The target was the protein GrpE from the Parcubacteria group.

Target sequence, possibly one domain of the protein: MLHSSEIHSISKASEYLSGWQRAQADLDNYRRRVHQEQHQQNAQVKRRLIYDLMPLIDNFRAITIHLPADLKDNVWAQGVLHVARQLEQLLHQYEVVPINESGQPFNPILHEAVATVKDDAVSSGSVVEVMQTGYRIGDQVIRPAKVKVAK

Starting minibinder sequence: NNDEIKELIPFLTTVLILIATVLPFLEPIKDDSDGDDSDEIEELIEELKKIIRKLQRRLPIFLRMI

All structures and binding outcomes described here were predicted by computation, and none was measured.

## Round 1: position 29

The first substitution was I to L at position 29, in the binder's first helix, and predicted binding moved sharply upward. The starting design had no reliably modelled placement on the target, whereas the variant settled with L29 against the target's L71, W76 and A77. Leucine is the same size as isoleucine but branches farther from the backbone, which may have suited both the helix and this hydrophobic patch. The variant became the current lead.

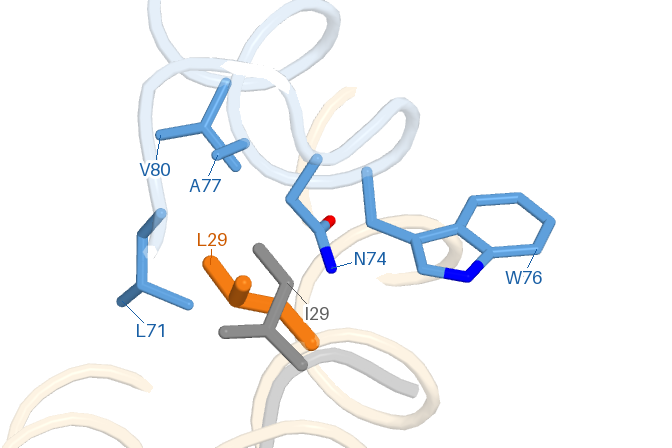
I to L at position 29 near target L71, N74, W76, A77 and V80, with the old side chain gray, the new one orange and the target's residues blue. In every panel, a dashed line is a polar contact in that particular model; the text goes by what most predictions agree on, which may be fewer bonds.

## Round 2: position 22

Carrying V to I at position 22, in the first helix, the binder formed a weaker predicted interaction than the current lead. Both residues lay against the target's F60, V80 and V83, although the binder's F62 lost contact with target L49. The extra carbon found no new partner and may have crowded a snug site. Valine was kept.

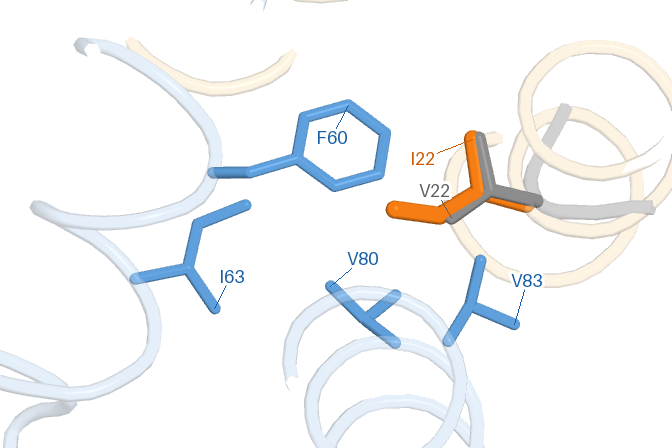
V to I at position 22, with target F60, I63, V80 and V83.

## Round 3: positions 10 and 47

With P to R at position 10 and E to F at position 47, the binder was expected to hold the target about as tightly as before. In the first helix, residue 10 only grazed target Y94 as either proline or arginine. In the second, F47 kept the glutamate's contact with target P55 and also reached L56.

Elsewhere, the binder's I5, V15 and I51 lost their packing against target V45, L53 and L56, respectively. The new ring may have traded one set of hydrophobic contacts for another. Neither substitution was carried forward.

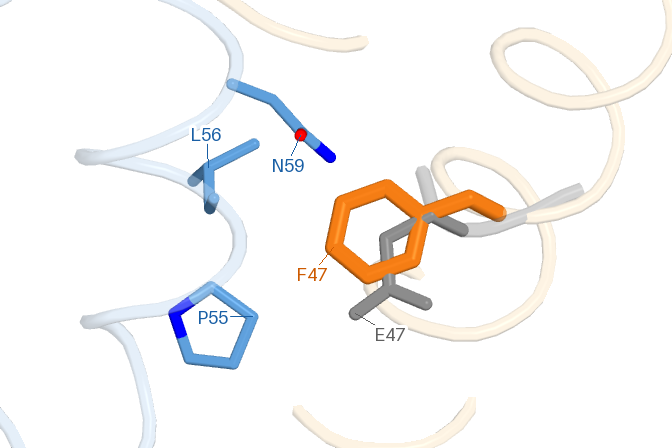
E to F at position 47, with target P55, L56 and N59.

## Round 4: positions 10 and 32

After P to V at position 10 and D to H at position 32, both in the first helix, the modelled interface was plausibly as stable as before. V10, like proline, only brushed target Y94. D32 had formed a hydrogen bond with N74 in a target loop, while H32 rested against target W76 instead.

The binder's L8 and L44 gained contact with target V45 and I63, and its I5 and L12 lost contact with target V45 and L49. These exchanges appeared to balance, and the current lead stood.

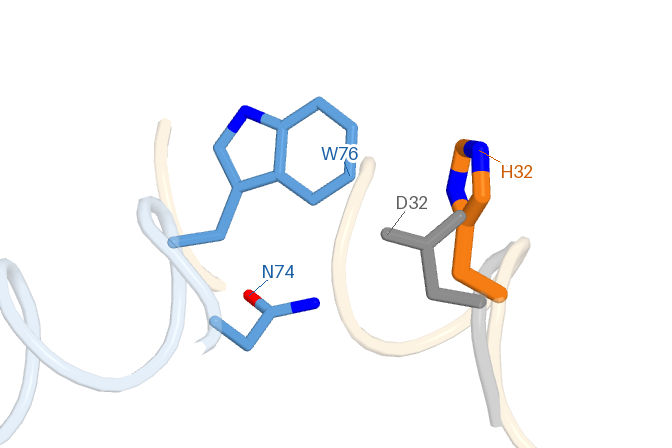
D to H at position 32, with target N74 and W76.

## Round 5: positions 11 and 65

The pairing of F to D at position 11 with M to F at position 65 was predicted to reduce affinity greatly, and the variant could no longer be placed reliably on the target. In the current lead, F11 of the first helix nestled among target L49, I50, L53, L90, L91 and Y94, and its backbone formed a hydrogen bond with Y94. M65, near the end of the second helix, had only skimmed target V45.

Burying a carboxylate among hydrophobic side chains is costly, so the aspartate was the likelier cause, though the pairing left that unproven. Both substitutions were discarded.

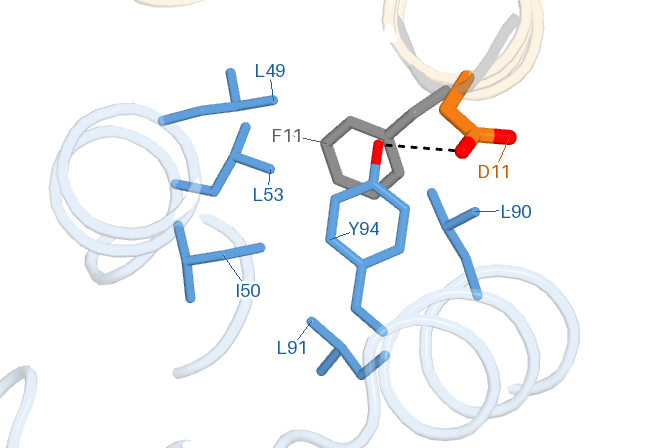
F to D at position 11, with target L49, I50, L53, L90, L91 and Y94.

## Round 6: positions 4 and 47

With E to M at position 4 and E to L at position 47, predicted binding was strongly disfavoured, and no dependable model of the complex emerged. E4, early in the first helix, had hydrogen-bonded to target H39 and N42 and packed against the latter. E47, in the second helix, had rested on target P55.

Methionine could not have reproduced the glutamate's hydrogen bonds. Position 47 had also accepted a hydrophobic residue in round 3, which cast suspicion on position 4, but neither substitution was tested alone. Both glutamates stayed.

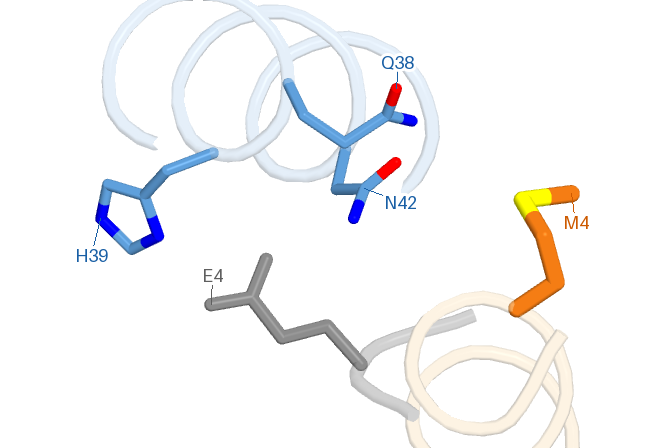
E to M at position 4, with the variant laid onto the earlier design's pose beside target Q38, H39 and N42.

## Round 7: position 58

For R to L at position 58, in the second helix, predicted binding showed no clear shift. R58 had formed a salt bridge with target D52 while sitting near the like-charged target R48, and leucine made no lasting contact. The binder's K54 took up a salt bridge with D52, while its E4 lost the hydrogen bond to target N42.

The substitute bridge and relief from repulsion may have covered the loss of the arginine. The substitution was not retained.

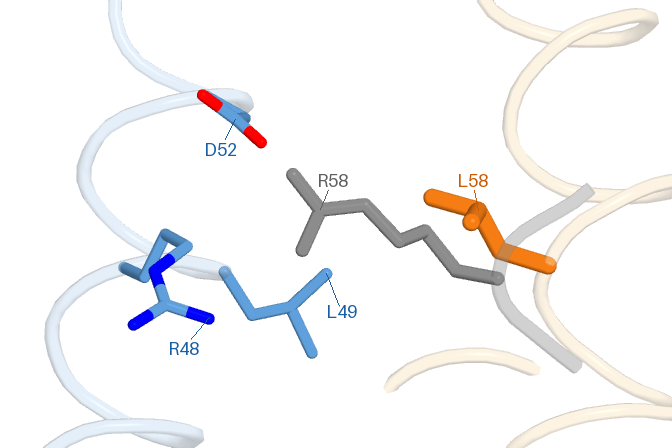
R to L at position 58, with target R48, L49 and D52.

## Round 8: position 32

Carrying D to R at position 32, at the end of the first helix, the binder was predicted to interact more weakly than the current lead. The aspartate's hydrogen bond to target N74 gave way to glancing contact with N74 and W76. A new salt bridge between binder K54 and target D52 did not compensate.

Histidine had also given up that hydrogen bond in round 4, but had packed against W76. The long, flexible arginine perhaps fared worse because it secured neither interaction. Aspartate remained.

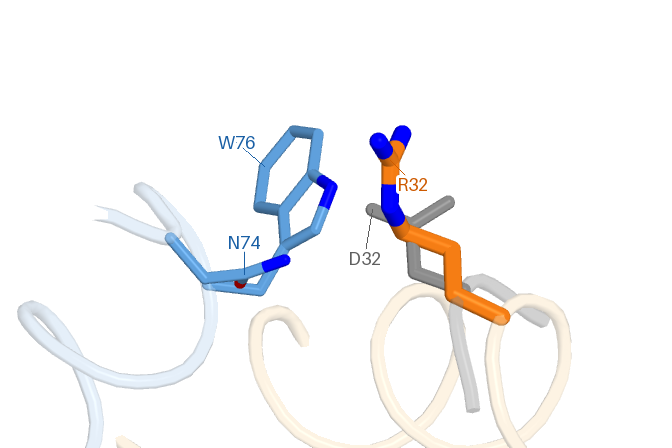
D to R at position 32, with target N74 and W76.

## Round 9: position 37

Engineering D to R at position 37, at the start of the second helix, made the binder a tighter predicted partner. D37 had scarcely reached target P68, whereas R37 formed a salt bridge with target D70 and lay against L71. The gain came even though binder D32 lost its hydrogen bond to target N74.

Reversing the charge probably suited the acidic D70, and arginine's long aliphatic stem offered a surface for the neighbouring leucine. This variant became the current lead.

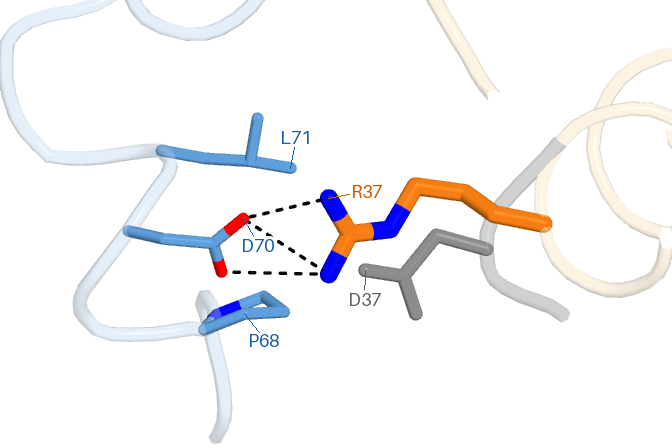
D to R at position 37, with target P68, D70 and L71.

## Round 10: positions 28 and 33

After P to G at position 28 and S to V at position 33, the modelled interface was plausibly more stable. In the first helix, P28 had packed against target W76, which glycine hardly touched. In the loop between the helices, S33 had lacked a consistent partner, but V33 settled against target L71 as binder R37 left it.

The binder's D32 now hydrogen-bonded to both N74 and W76 of the target, and its F25 gained contact with target V83. Valine supplied a hydrophobic surface, and removing proline may have let the end of the helix adjust, but their contributions could not be separated. Both substitutions entered the current lead.

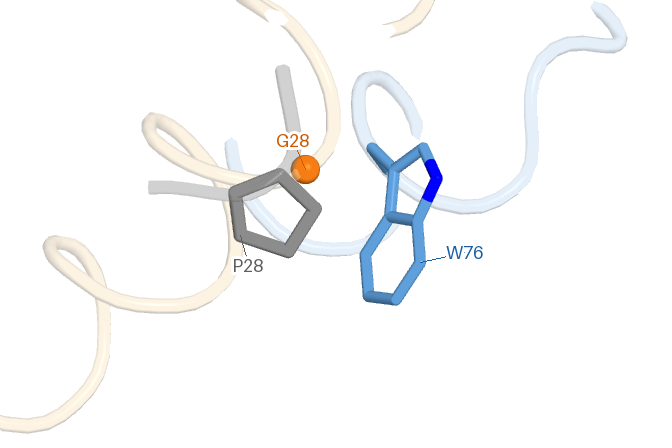
P to G at position 28, with target W76.

## Round 11: positions 22 and 54

Together, V to A at position 22 and K to H at position 54 were predicted to preserve affinity. In the first helix, A22 kept the valine's contacts with target F60 and V83 but no longer reached V80. In the second, H54 formed a hydrogen bond with target D52, which the lysine had only brushed. Either the effects offset each other or both were small. The current lead was unchanged.

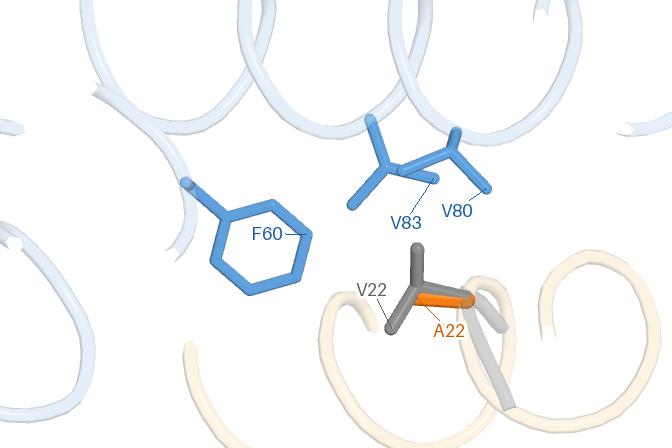
V to A at position 22, with target F60, V80 and V83.

## Round 12: position 22

With V to A at position 22 on its own, predicted binding was essentially unaffected. Alanine again touched target F60 and V83 and fell short of V80, so it had needed no help from the histidine. Taken with round 2, this suggested a site that tolerated a smaller side chain more readily than a larger one. Valine stayed in place.

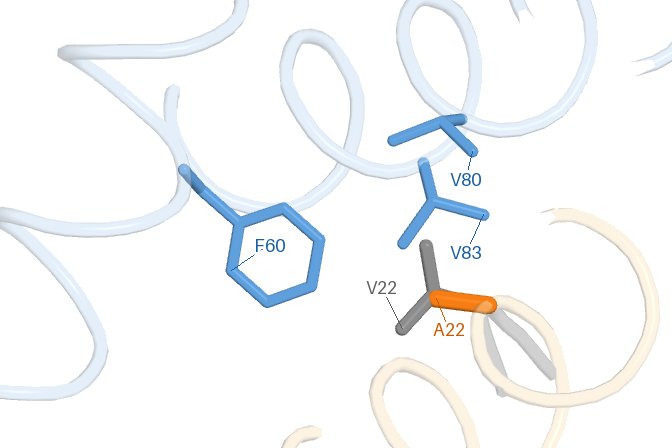
V to A at position 22 as a single substitution, with target F60, V80 and V83.

## Round 13: position 11

For F to L at position 11, in the first helix, predicted binding stayed level. Leucine retained the packing against target L49, L90 and Y94 and the backbone hydrogen bond to Y94, while giving up I50, L53 and L91. An aromatic ring was therefore apparently dispensable, and the contrast with round 5 suggested that hydrophobic character mattered more than filling the site. The current lead kept F11.

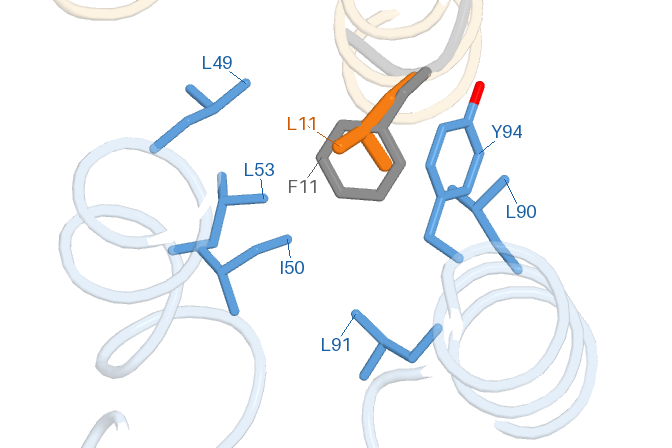
F to L at position 11, with target L49, I50, L53, L90, L91 and Y94.

## Round 14: position 44

Carrying L to F at position 44, in the second helix, the binder roughly matched the current lead in predicted binding. The ring kept the leucine's contacts with target N59 and I63 and extended to F60, while binder E4 lost its hydrogen bond to target N42. The site seemed to have room for more bulk without rewarding it, and the substitution was set aside.

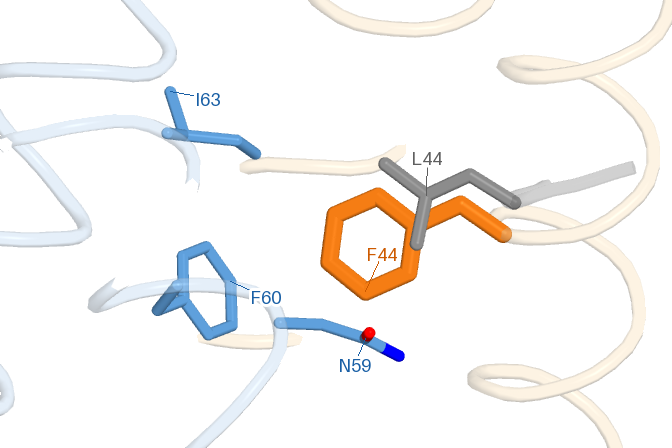
L to F at position 44, with target N59, F60 and I63.

## Round 15: position 7

With E to S at position 7, in the first helix, the binder was expected to be neither a tighter nor a looser partner. Both residues hydrogen-bonded to target Y94 through the backbone, which probably explained why the side chain mattered little. The hydrogen bond from binder E4 to target N42 vanished here too, again without evident cost. E7 was kept.

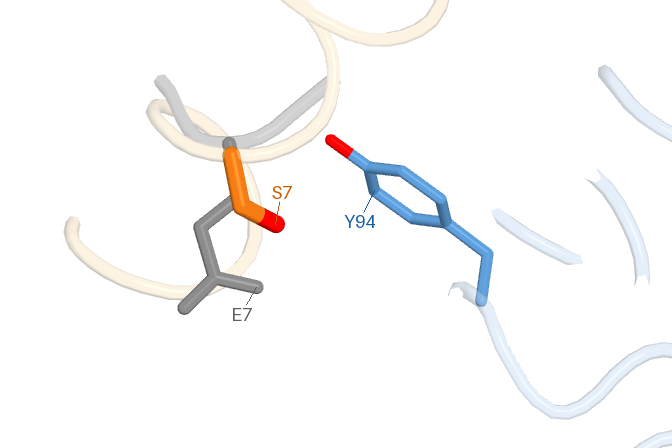
E to S at position 7, with target Y94.

## Round 16: position 26

After L to E at position 26, in the first helix, the modelled interface was plausibly less stable. L26 had packed against target V80, whereas the glutamate lay against target I63. Binder D32 lost its hydrogen bond to target W76, and binder L44 gained a backbone hydrogen bond to target N59.

A carboxylate between such nonpolar residues would have shed water without finding a charged partner, a likely reason for the decline. Leucine was retained.

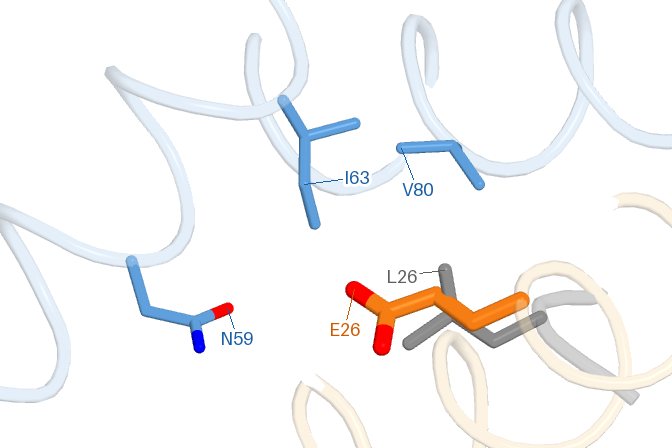
L to E at position 26, with target N59, I63 and V80.

## Round 17: positions 22 and 40

Compared with the current lead, V to A at position 22 combined with E to A at position 40 was predicted to maintain affinity. A22 once more kept target F60 and V83 and lost V80. Residue 40, in the second helix, had no persistent target contact in either form, consistent with its charge contributing little. A new hydrogen bond between binder N2 and target Q38 brought no evident benefit, and neither substitution was adopted.

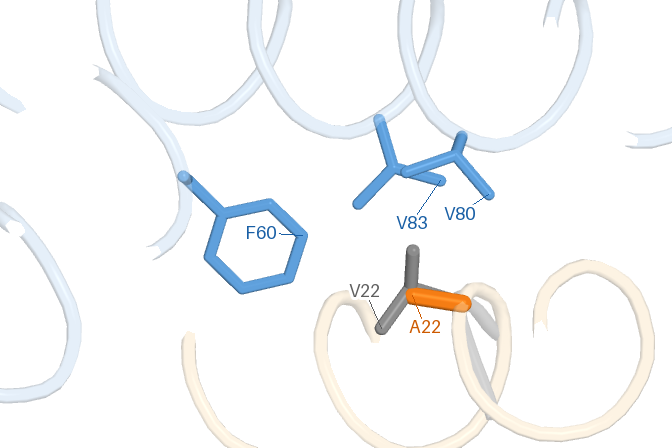
V to A at position 22, with target F60, V80 and V83.

## Round 18: position 1

With N to S at position 1, at the binder's nonhelical amino terminus, the predicted interaction was much the same. Each residue formed a backbone hydrogen bond to target N42, so exchanging small polar side chains probably disturbed little. The current lead stood.

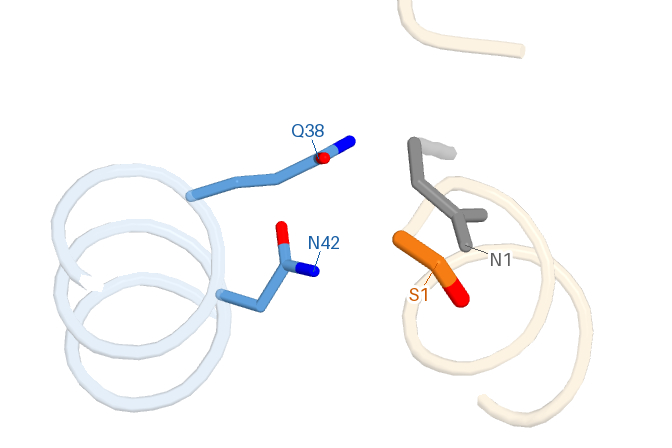
N to S at position 1, with target Q38 and N42.

## The final design

The best design overall came from round 10 and carried I to L at position 29, D to R at position 37, P to G at position 28 and S to V at position 33. It was predicted to bind far better than the starting design, with a confidently modelled interface.

Final sequence: NNDEIKELIPFLTTVLILIATVLPFLEGLKDDVDGDRSDEIEELIEELKKIIRKLQRRLPIFLRMI

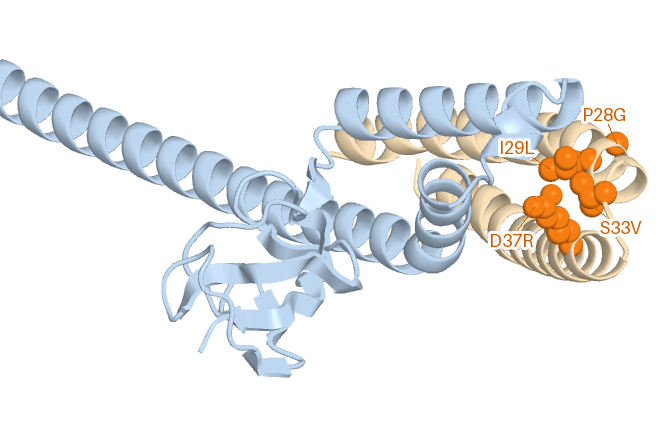
The whole final complex, with the target pale blue, the binder pale orange and the side chains that differ from the start shown as orange spheres.

## What the target wanted from a binder

The predictions favoured a long hydrophobic face on the binder's first helix. At one end, position 11 accepted phenylalanine or leucine in the site around target L49, L90 and Y94. Along the target's F60, V80 and V83, they favoured valine or alanine at binder position 22 and leucine at 26. At the far end, leucine at 29, against target L71, W76 and A77, brought the largest gain. The binder's V15, L18, I19 and F25 completed this face, and L44, I51, L55 and F62 supported it from the second helix, though of these only L44 was varied.

Around that core, the predictions favoured arginine at binder position 37 opposite target D70, and glycine at 28 together with valine at 33. Aspartate at 32 suited target N74 and W76. Glutamate at 4, facing target H39 and N42, appeared worth keeping, although its hydrogen bond to N42 was dispensable. Binder positions 1, 7, 10, 40 and 58 tolerated the replacements tried.

The predictions argued against acidic residues on the hydrophobic face, at position 26 and probably at 11, and against isoleucine at 22, arginine at 32 and replacing the glutamates at 4 and 47 together with hydrophobic residues. Every retained substitution lay at or near the turn between the binder's helices, facing the target's stretch from P68 to A77.